# An antibody Fv against ribosomal protein uL30m

The starting design is an antibody Fv that sits against uL30m, a large ribosomal subunit protein from Leotiomycetes fungi. All structures and binding changes here are computed predictions, with no measurement to confirm them.

Target sequence: MSYFRITLMRSGIGLTKRTQGVLKALGLRQRMKTVFYPVTPEVAGQIMKVKELVSVREVDRALTVQELIAERKPDTGFYMEKAVPR

Starting design: VH: QVQLVQSGAEVKKPGSSVKVSCKASGGSFDGDAVSWVRQAPGQGLEWMGWIKPMLGFANYAQKFQGRVIITADESSNTAYMELNSLKSEDTAVYYCAKPPDDDDDDSGDYGDFLMDIWGQGTMVTVSS VL: DIVLTQTPLSLPVSLGDQASISCRSSQSLLDTDGDNYLHWYLQKPGQSPKLLIYKASNRASGVPDRFSGSGSGTDFTLKISRVEAEDLGVYFCSQDLDNNPITFGAGTKLELK

The predicted pose of the binder on its target:
């Protein structure tokens, strides 16, 4: 099953109540929030209403909260995995 | 102030189905999820599933997958929960619940699924 | 599914006592927004549940300040500083962390000694 991976890139503050309602339905309450929904015509229709505010790509699974947190860790300039494993 | 008004009590035979309604009065569902929760007599709370009416997307607890159908009609501001193949252990009070209305910009960011506004409950009794 | 374990299951008190109820989660309830998606409800006999505390520590509208929530990650506590008669009933914790089925704790019955 394919999923939309949707990230809110710009705030909906100051936009119409209809637009804010779509963002609420998608669970996109703050910038850089990432959510996952199945690829369906209904979800696609709502995404199109807010396409200027979001980044969307299709993925093969929904990520866990822990996985999303791990993706967002800052790059330190070198990776810890350069160390020889014990 | 949005209120959730549920359909009346039902008595059902084993093997039959029940469909409970939950109408938003004084407002609408908007982008909120509507959850269904049941409670057998003397027991705790059991989440059955939710629907986001705007997305036409429902999610179910594993225990009820295949027996429960949660739907909504945005034009009537009504959500429905249908439970099939009823058994005596399905005797319970069934509740719908939704997040609070956000009529102003107070910053209570509650999340999508918070169960603040509850229906009055619908008793479903399954007996022969 | 995320399991919530409440302790104690029964809490006998006298009016005016401090009460403390624990909820432990089988996995972290901290979301990417930095909030813990753990909520507390009170159900009085014959009534629908009533939200008390949302996101671990925020009191719902109309909830007296004698109720407080604390904790993060997997361990959460609800405290009642001075129990009153209207506080008696069954307390449930609940989690609604994204991409998980919603679950409840088994409940804690707050009752008079």
């Amino acid at each position: 099953m394919s999923y939309f991976r949707i990230t809110l890139m710009r705030s909906g503050i100051g936009l119409t109540k209809r637009t804010q309602g779509v963002l609420k339905a998608l669970g996109l309450r703050q910038r850089m929030k990432t959510v996952f929904y199945p690829v369906t015509p209904e979800v696609a229709g709502q995404i199109m209403k807010v396409k200027e505010l979001v980044s969307v790509r299709e993925v093969d699974r929904a990520l866990t909260v822990q996985e999303l947190i791990a993706e967002r860790k800052p790059d330190t300039g070198f990776y810890m995995e350069k160390a020889v494993p014990r | 102030q949005v209120q959730l008004v549920q359909s009346g009590a039902e008595v059902k035979k084993p093997g039959s189905s029940v469909k409970v309604s939950c109408k938003a009065s004084g407002g609408s569902f908007d982008g909120d999820a509507v959850s269904w929760v049941r409670q057998a007599p003397g027991q705790g709370l059991e989440w059955m599933g939710w629907i986001k009416p705007m997305l036409g997307f429902a999610n179910y607890a594993q225990k009820f997958q295949g027996r429960v159908i949660i739907t909504a009609d945005e034009s009537s501001n009504t959500a429905y929960m249908e439970l099939n193949s009823l058994k005596s252990e399905d005797t319970a009070v069934y509740y719908c619940a939704k997040p609070p209305d956000d009529d102003d910009d107070d910053s209570g960011d509650y999340g999508d699924f918070l169960m603040d506004i509850w229906g009055q409950g619908t008793m479903v009794t399954v007996s022969s | 599914d995320i399991v919530l374990t409440q302790t104690p299951l029964s809490l006998p008190v006298s009016l005016g006592d401090q009460a403390s109820i624990s909820c432990r989660s089988s996995q972290s309830l901290l979301d990417t927004d930095g909030d813990n998606y753990l909520h507390w409800y009170l159900q009085k006999p014959g009534q629908s549940p009533k939200l008390l505390i949302y996101k671990a520590s925020n009191r719902a509208s109309g909830v007296p300040d004698r109720f407080s929530g604390s904790g993060s990650g997997t361990d959460f506590t609800l405290k009642i500083s001075r129990v009153e008669a209207e506080d008696l009933g069954v307390y449930f914790c609940s989690q609604d962390l994204d991409n998980n089925p919603i679950t409840f704790g088994a409940g804690t019955k707050l009752e008079l000694k």

Binder residues are marked HC (heavy chain) or LC (light chain), and unmarked residues belong to the target. Numbering runs sequentially along each chain.

In CDR-H2, HC Met54, Leu55 and Phe57 cover a patch that includes the target's Ala25, Leu26, Tyr37 and Gln46, while HC Lys52 adds hydrogen bonds. HC Asp32 pairs with Lys24, and HC Asp112 with Arg29. The light chain reaches Lys33, Leu63 and Val65. Each variant is compared with the reference, the best design so far.

## CDR-H2 and CDR-L1

Q: What would you expect HC G56R to do to binding?

A: Probably strengthen it. HC Gly56 has no steady target contact, whereas arginine packs against the helical Glu42 and forms a salt bridge with it. A long, positive side chain plausibly suits this acidic neighbor. LC Asp31 also picks up packing on Val65. This variant becomes the reference.

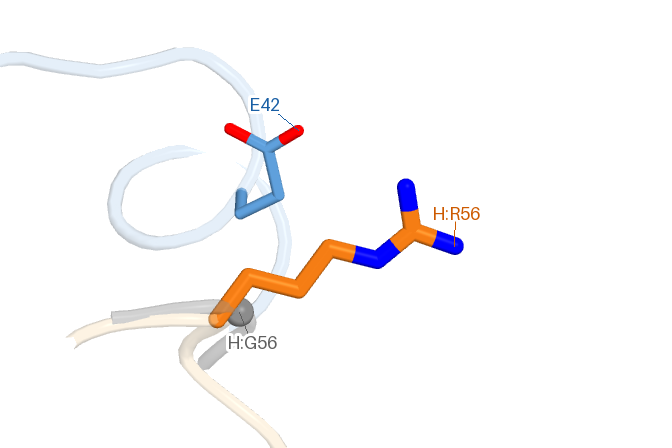
HC G56R beside target Glu42, with the old side chain gray, the new one orange and target residues blue. The close-ups each come from a single predicted structure, whose polar contacts are dashed; only those that persist from model to model count as bonds in the text.

Q: Does LC D31L reduce the predicted affinity?

A: No, predicted affinity seems steady. In CDR-L1, LC Asp31 pairs with Lys33 and rests on Val65, but leucine keeps no regular contact. LC Leu97 also leaves Val65, and LC Asn99 loses its hydrogen bond to the Leu63 backbone. These contacts appear to contribute little, and the reference stays.

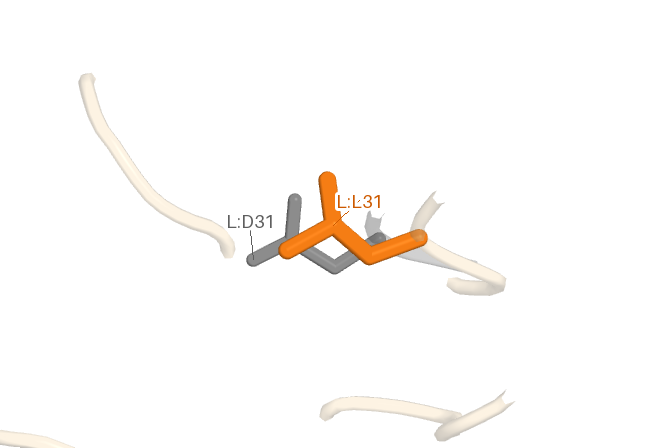
LC D31L, with the old binder laid onto the new pose and no target residue near enough to draw.

Q: Is HC L55V expected to enhance or reduce affinity?

A: It is expected to reduce it sharply. HC Leu55 packs against Ala25, Leu26, Tyr37 and Gln46, and valine retains only Gln46. Though still hydrophobic, valine is one carbon shorter and probably cannot fill the space between helix and strand. A new contact between HC Asp112 and Gly27 does not compensate, so leucine stays.

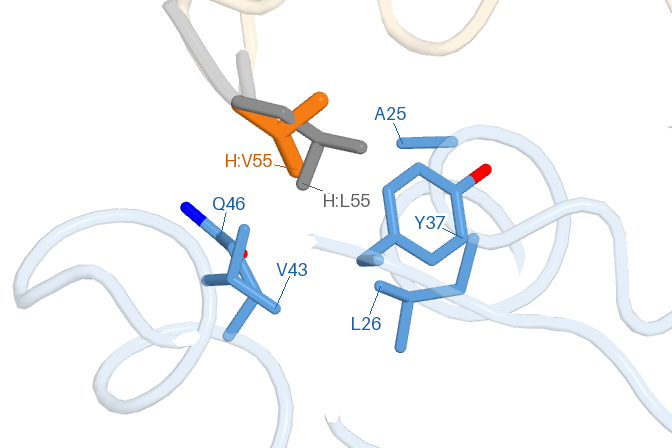
HC L55V among target Ala25, Leu26, Tyr37, Val43 and Gln46.

## CDR-H3 and CDR-L3

Q: Is HC D104Y predicted to weaken binding?

A: No, it is predicted to strengthen it. HC Asp104, part of an acidic run in CDR-H3, has no lasting contact. Tyrosine packs against Gly12, Ile13, Gln20, Leu23 and Arg29 and hydrogen-bonds to the Leu28 backbone. Its ring and hydroxyl seem well matched to this partly hydrophobic pocket.

Next door, HC Asp105 gains packing on Ile13 and hydrogen bonds to Gln20 and the Gly14 backbone, while HC Asp112 loses its salt bridge to Arg29. The new reference carries G56R and D104Y.

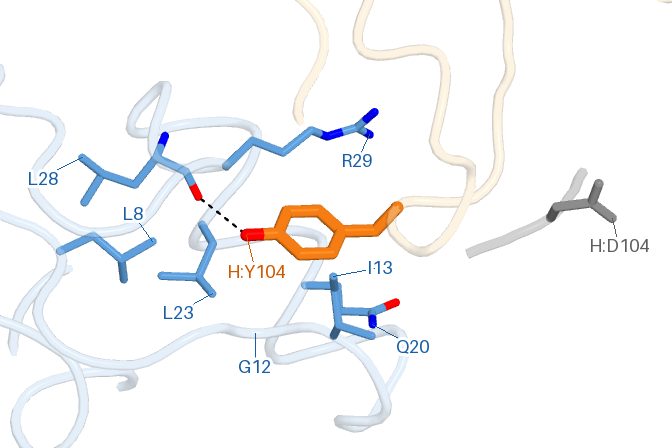
HC D104Y with target Leu8, Gly12, Ile13, Gln20, Leu23, Leu28 and Arg29, the old binder laid onto the new pose.

Q: Relative to the reference, would LC D98S be expected to raise or lower binding?

A: Most likely neither. In this reference, LC Asp98 of CDR-L3 only grazes Lys33, Thr34, Val35 and Val65, and serine just brushes Val65. There seems to be little to lose, and the mutation is not kept.

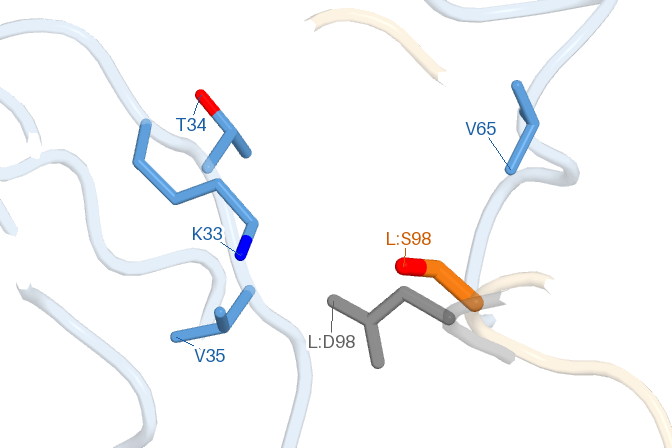
LC D98S near target Lys33, Thr34, Val35 and Val65.

Q: Should I expect HC D102S to boost binding?

A: No, expect little change. HC Asp102 forms salt bridges with Lys24 and Arg29. Serine replaces them with a hydrogen bond from its backbone to Lys24, and HC Asp105 slips off Ile13. The new bond may offset the loss, or the salt bridges may be worth little against competing water. Aspartate stays.

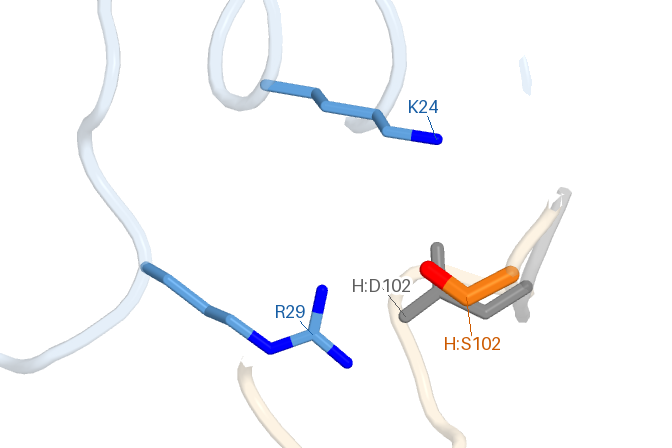
HC D102S beside target Lys24 and Arg29.

Q: What effect would you predict for HC D105W?

A: Probably weaker binding. HC Asp105 touches Ile13 and hydrogen-bonds to Gln20 and the Gly14 backbone. Tryptophan gives up those bonds to pack against Leu8, Gly12, Ile13, Gln20, Leu23, Leu28 and Arg29, largely the surface HC Tyr104 already uses.

HC Tyr104 loses Gly12, and HC Asp102 loses both salt bridges. A second large ring may crowd the loop, so broader packing need not help. The reference stands.

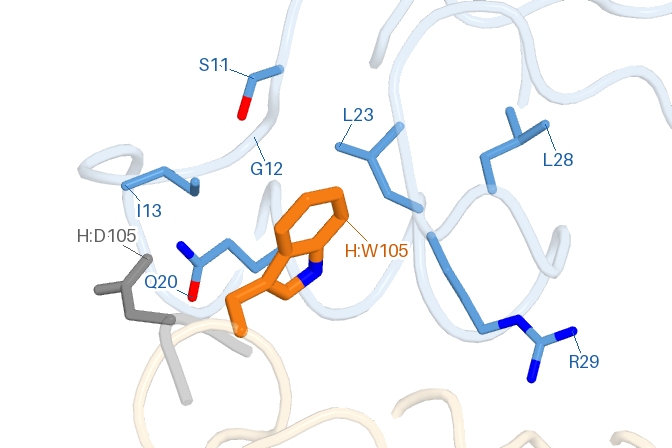
HC D105W among target Ser11, Gly12, Ile13, Gln20, Leu23, Leu28 and Arg29.

## Along the target's helices and strands

Q: Does HC G31S lower the predicted affinity?

A: No, predicted affinity seems to rise. In CDR-H1, HC Gly31 skims Gly21, Lys24 and Ala25. Serine packs against Gly21 and Lys24 and hydrogen-bonds to the Gly21 backbone. Because that target glycine leaves the helix backbone accessible, a small polar side chain plausibly fits well. Although HC Leu55 loses its contact with Ala25, G31S joins the reference.

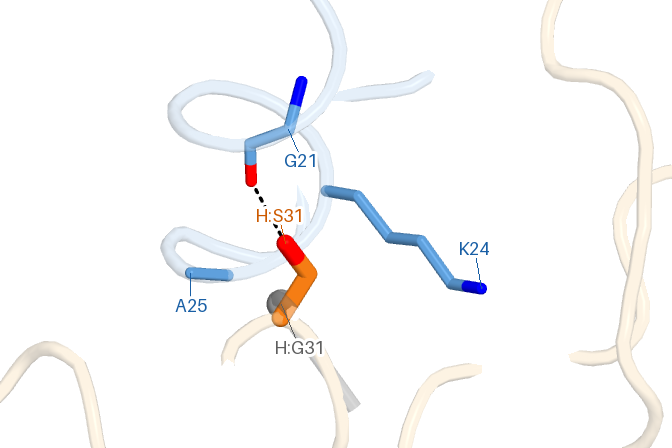
HC G31S against target Gly21, Lys24 and Ala25.

Q: On this updated reference, is LC D98S expected to enhance or reduce affinity?

A: It is expected to do neither. This time LC Asp98 has a salt bridge with Lys33, which serine gives up, barely reaching Val65. LC Thr32 gains packing on Leu68, while the backbones of HC Asp103 and HC Tyr104 lose hydrogen bonds to Arg29. The Lys33 pairing again looks dispensable, and the reference is unchanged.

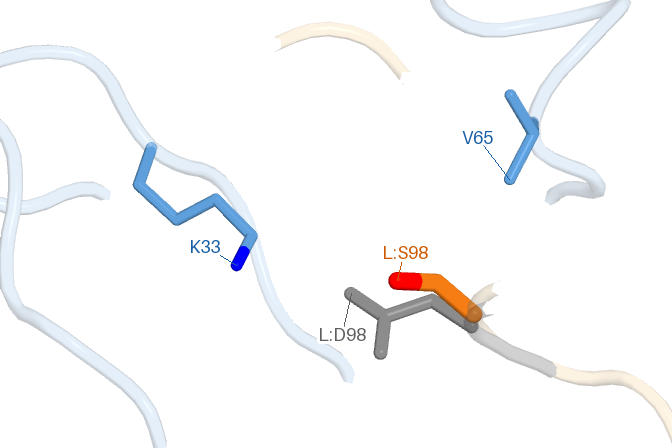
LC D98S near target Lys33 and Val65.

Q: Is LC T32M predicted to weaken binding?

A: No, predicted binding looks unaffected. LC Thr32 lies in light contact with Lys33, Val65, Leu68, Ile69 and Arg72. The longer methionine packs against the last three, all in a helix, but HC Asp103 loses a salt bridge to Lys17. Gain and loss may cancel, or this packing may add little. Threonine stays.

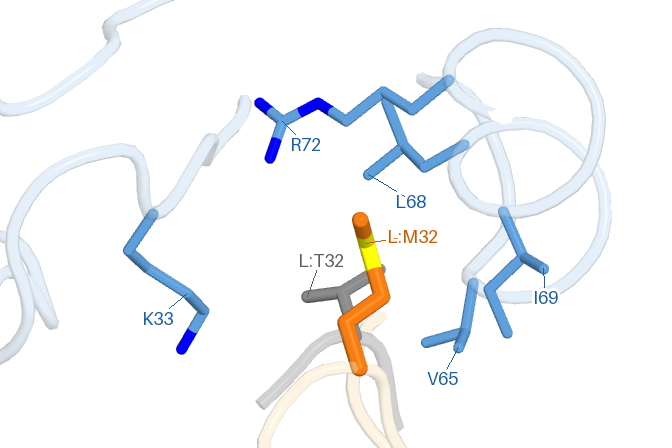
LC T32M with target Lys33, Val65, Leu68, Ile69 and Arg72.

Q: Would HC K52I be expected to raise or lower binding?

A: Lower it, most likely. HC Lys52 in CDR-H2 packs against Tyr37 and hydrogen-bonds to both that residue and the Ala25 backbone. Isoleucine packs against the same pair but has no polar tip. The site appears to need hydrogen bonds as well as packing, so lysine remains.

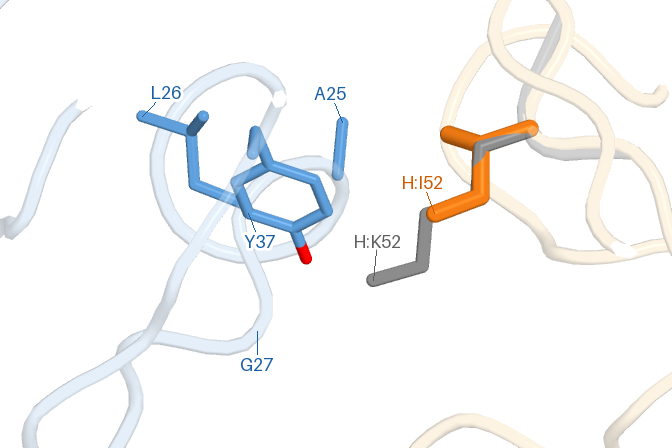
HC K52I near target Ala25, Leu26, Gly27 and Tyr37.

## CDR-H3 around the target's Arg29

Q: Should I expect the reversion HC Y104D to boost binding?

A: No, expect a decline. Aspartate loses the tyrosine's pocket packing and its hydrogen bonds with Leu28 and Arg29. HC Asp103 also lets go of Lys17 and Arg29, and HC Met54 leaves Gly21, though LC Asp31 regains Lys33. The ring seems to steady its neighbors too, and it stays.

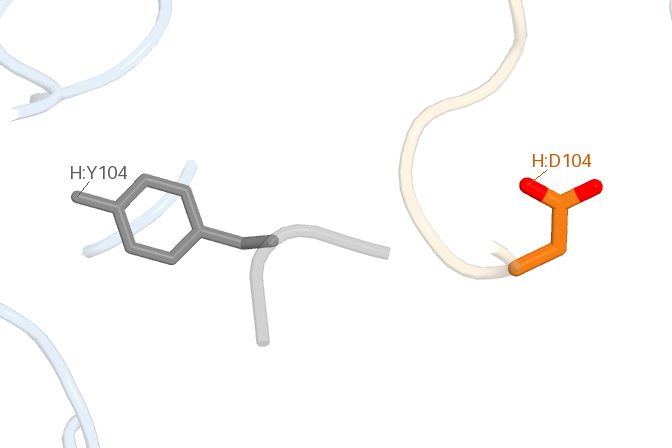
HC Y104D, with the old binder laid onto the new pose and no target residue within drawing range.

Q: What would you expect HC D112G to do to binding?

A: Probably weaken it. HC Asp112 only brushes Lys24, Gly27 and Tyr37, and glycine makes no steady contact, so direct contacts hardly explain the result. Elsewhere, HC Asp32 loses Lys24 and HC Asp103 loses Arg29, while HC Asp102 and HC Tyr104 make new contacts with Lys24 and LC Asp31 pairs with Lys33. Glycine may loosen the loop or remove a useful charge. Aspartate is retained.

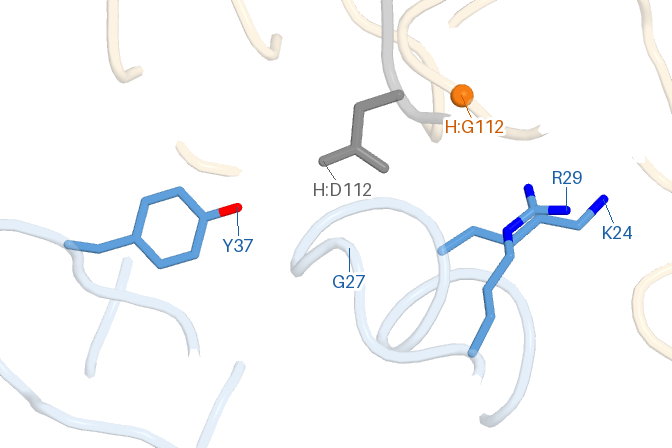
HC D112G near target Lys24, Gly27, Arg29 and Tyr37.

Q: Does HC Y104A reduce the predicted affinity?

A: Yes, predicted affinity seems to fall. Alanine keeps none of the tyrosine's contacts, and the surrounding changes match those with aspartate. Since a neutral residue also fares worse, the missing tyrosine is a likelier cause than unwanted charge. The reference holds.

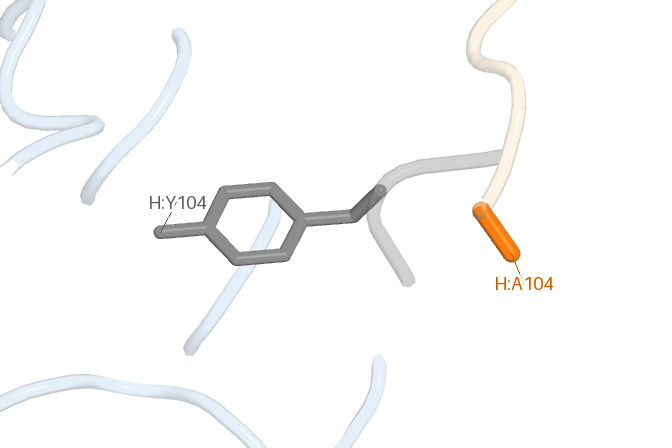
HC Y104A, with the old binder laid onto the new pose and no target residue close enough to show.

Q: Is HC Y104E expected to enhance or reduce affinity?

A: It is expected to reduce it. Glutamate is longer than aspartate, yet it too finds no steady contact in place of the ring's. HC Asp112 pairs with Arg29 and LC Asp31 with Lys33, but HC Asp102 loses Arg29, and HC Asp103 loses both Lys17 and Arg29. Extra reach is apparently no substitute for filling the pocket, so tyrosine stays.

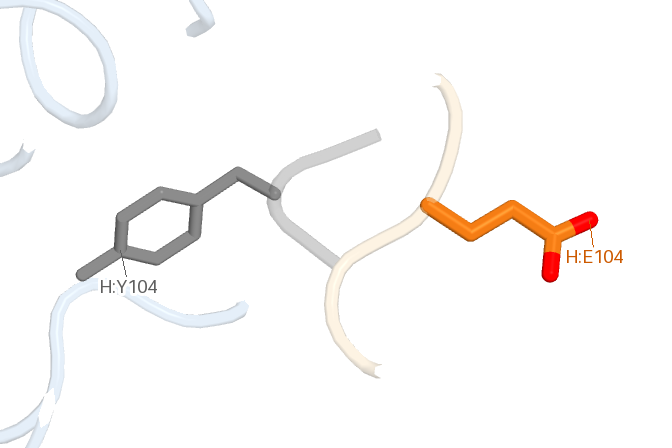
HC Y104E, with the old binder laid onto the new pose and no target residue near enough to appear.

## The light chain near Val65 and Gln66

Q: Is LC L97I predicted to weaken binding?

A: No, predicted binding looks much the same. Leucine and isoleucine both pack against Val65 from CDR-L3, suggesting that this hydrophobic contact tolerates either branching pattern. The reference keeps leucine.

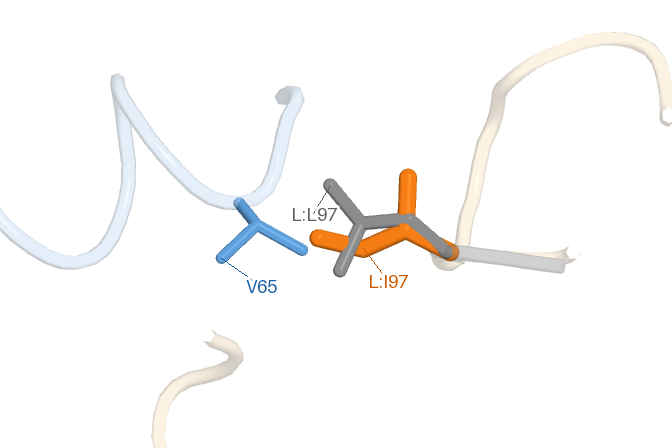
LC L97I beside target Val65.

Q: Would LC S28K be expected to raise or lower binding?

A: Most likely neither. LC Ser28 in CDR-L1 scarcely touches Gln66, and the same is true of lysine. The added charge finds no partner, and the mutation is not carried forward.

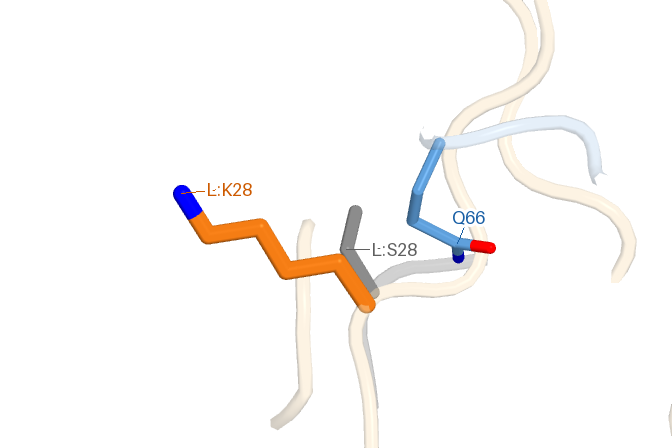
LC S28K near target Gln66.

## What the target wants

The best design carries HC G31S, G56R and D104Y with the original light chain. It is predicted to bind far better than the start, and its interface is modelled with confidence.

Final design: VH: QVQLVQSGAEVKKPGSSVKVSCKASGGSFDSDAVSWVRQAPGQGLEWMGWIKPMLRFANYAQKFQGRVIITADESSNTAYMELNSLKSEDTAVYYCAKPPDDDYDDSGDYGDFLMDIWGQGTMVTVSS VL: DIVLTQTPLSLPVSLGDQASISCRSSQSLLDTDGDNYLHWYLQKPGQSPKLLIYKASNRASGVPDRFSGSGSGTDFTLKISRVEAEDLGVYFCSQDLDNNPITFGAGTKLELK

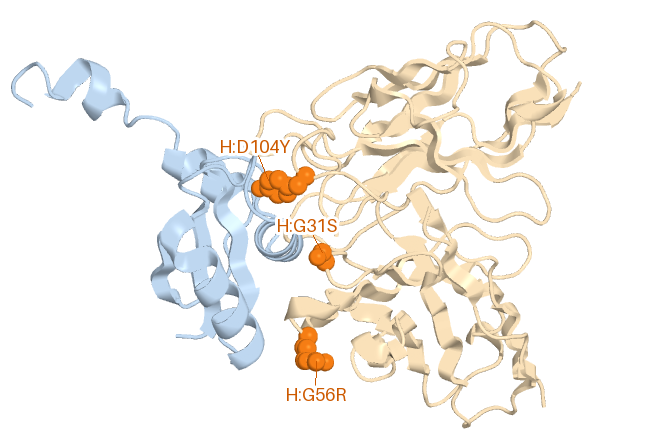
The whole final complex, with the target pale blue, the binder pale orange and side chains that differ from the start as orange spheres.

The predictions favor an interface carried by the heavy chain. They favor tyrosine at HC 104, filling the pocket by Ile13 and Leu23, and leucine at HC 55, reaching Leu26 and Tyr37. Around these, they favor serine at HC 31 and lysine at HC 52 for hydrogen bonds to the target's helix backbone. Arginine suits HC 56 beside Glu42, although the final model shows packing there without the earlier salt bridge.

The models also prefer keeping aspartate at HC 105 and 112, while the tested changes at HC 102 and in the light chain make little predicted difference. They argue against shortening HC Leu55, putting a small or acidic residue at HC 104, crowding it with tryptophan at HC 105, removing the polar tip of HC Lys52, or placing glycine at HC 112.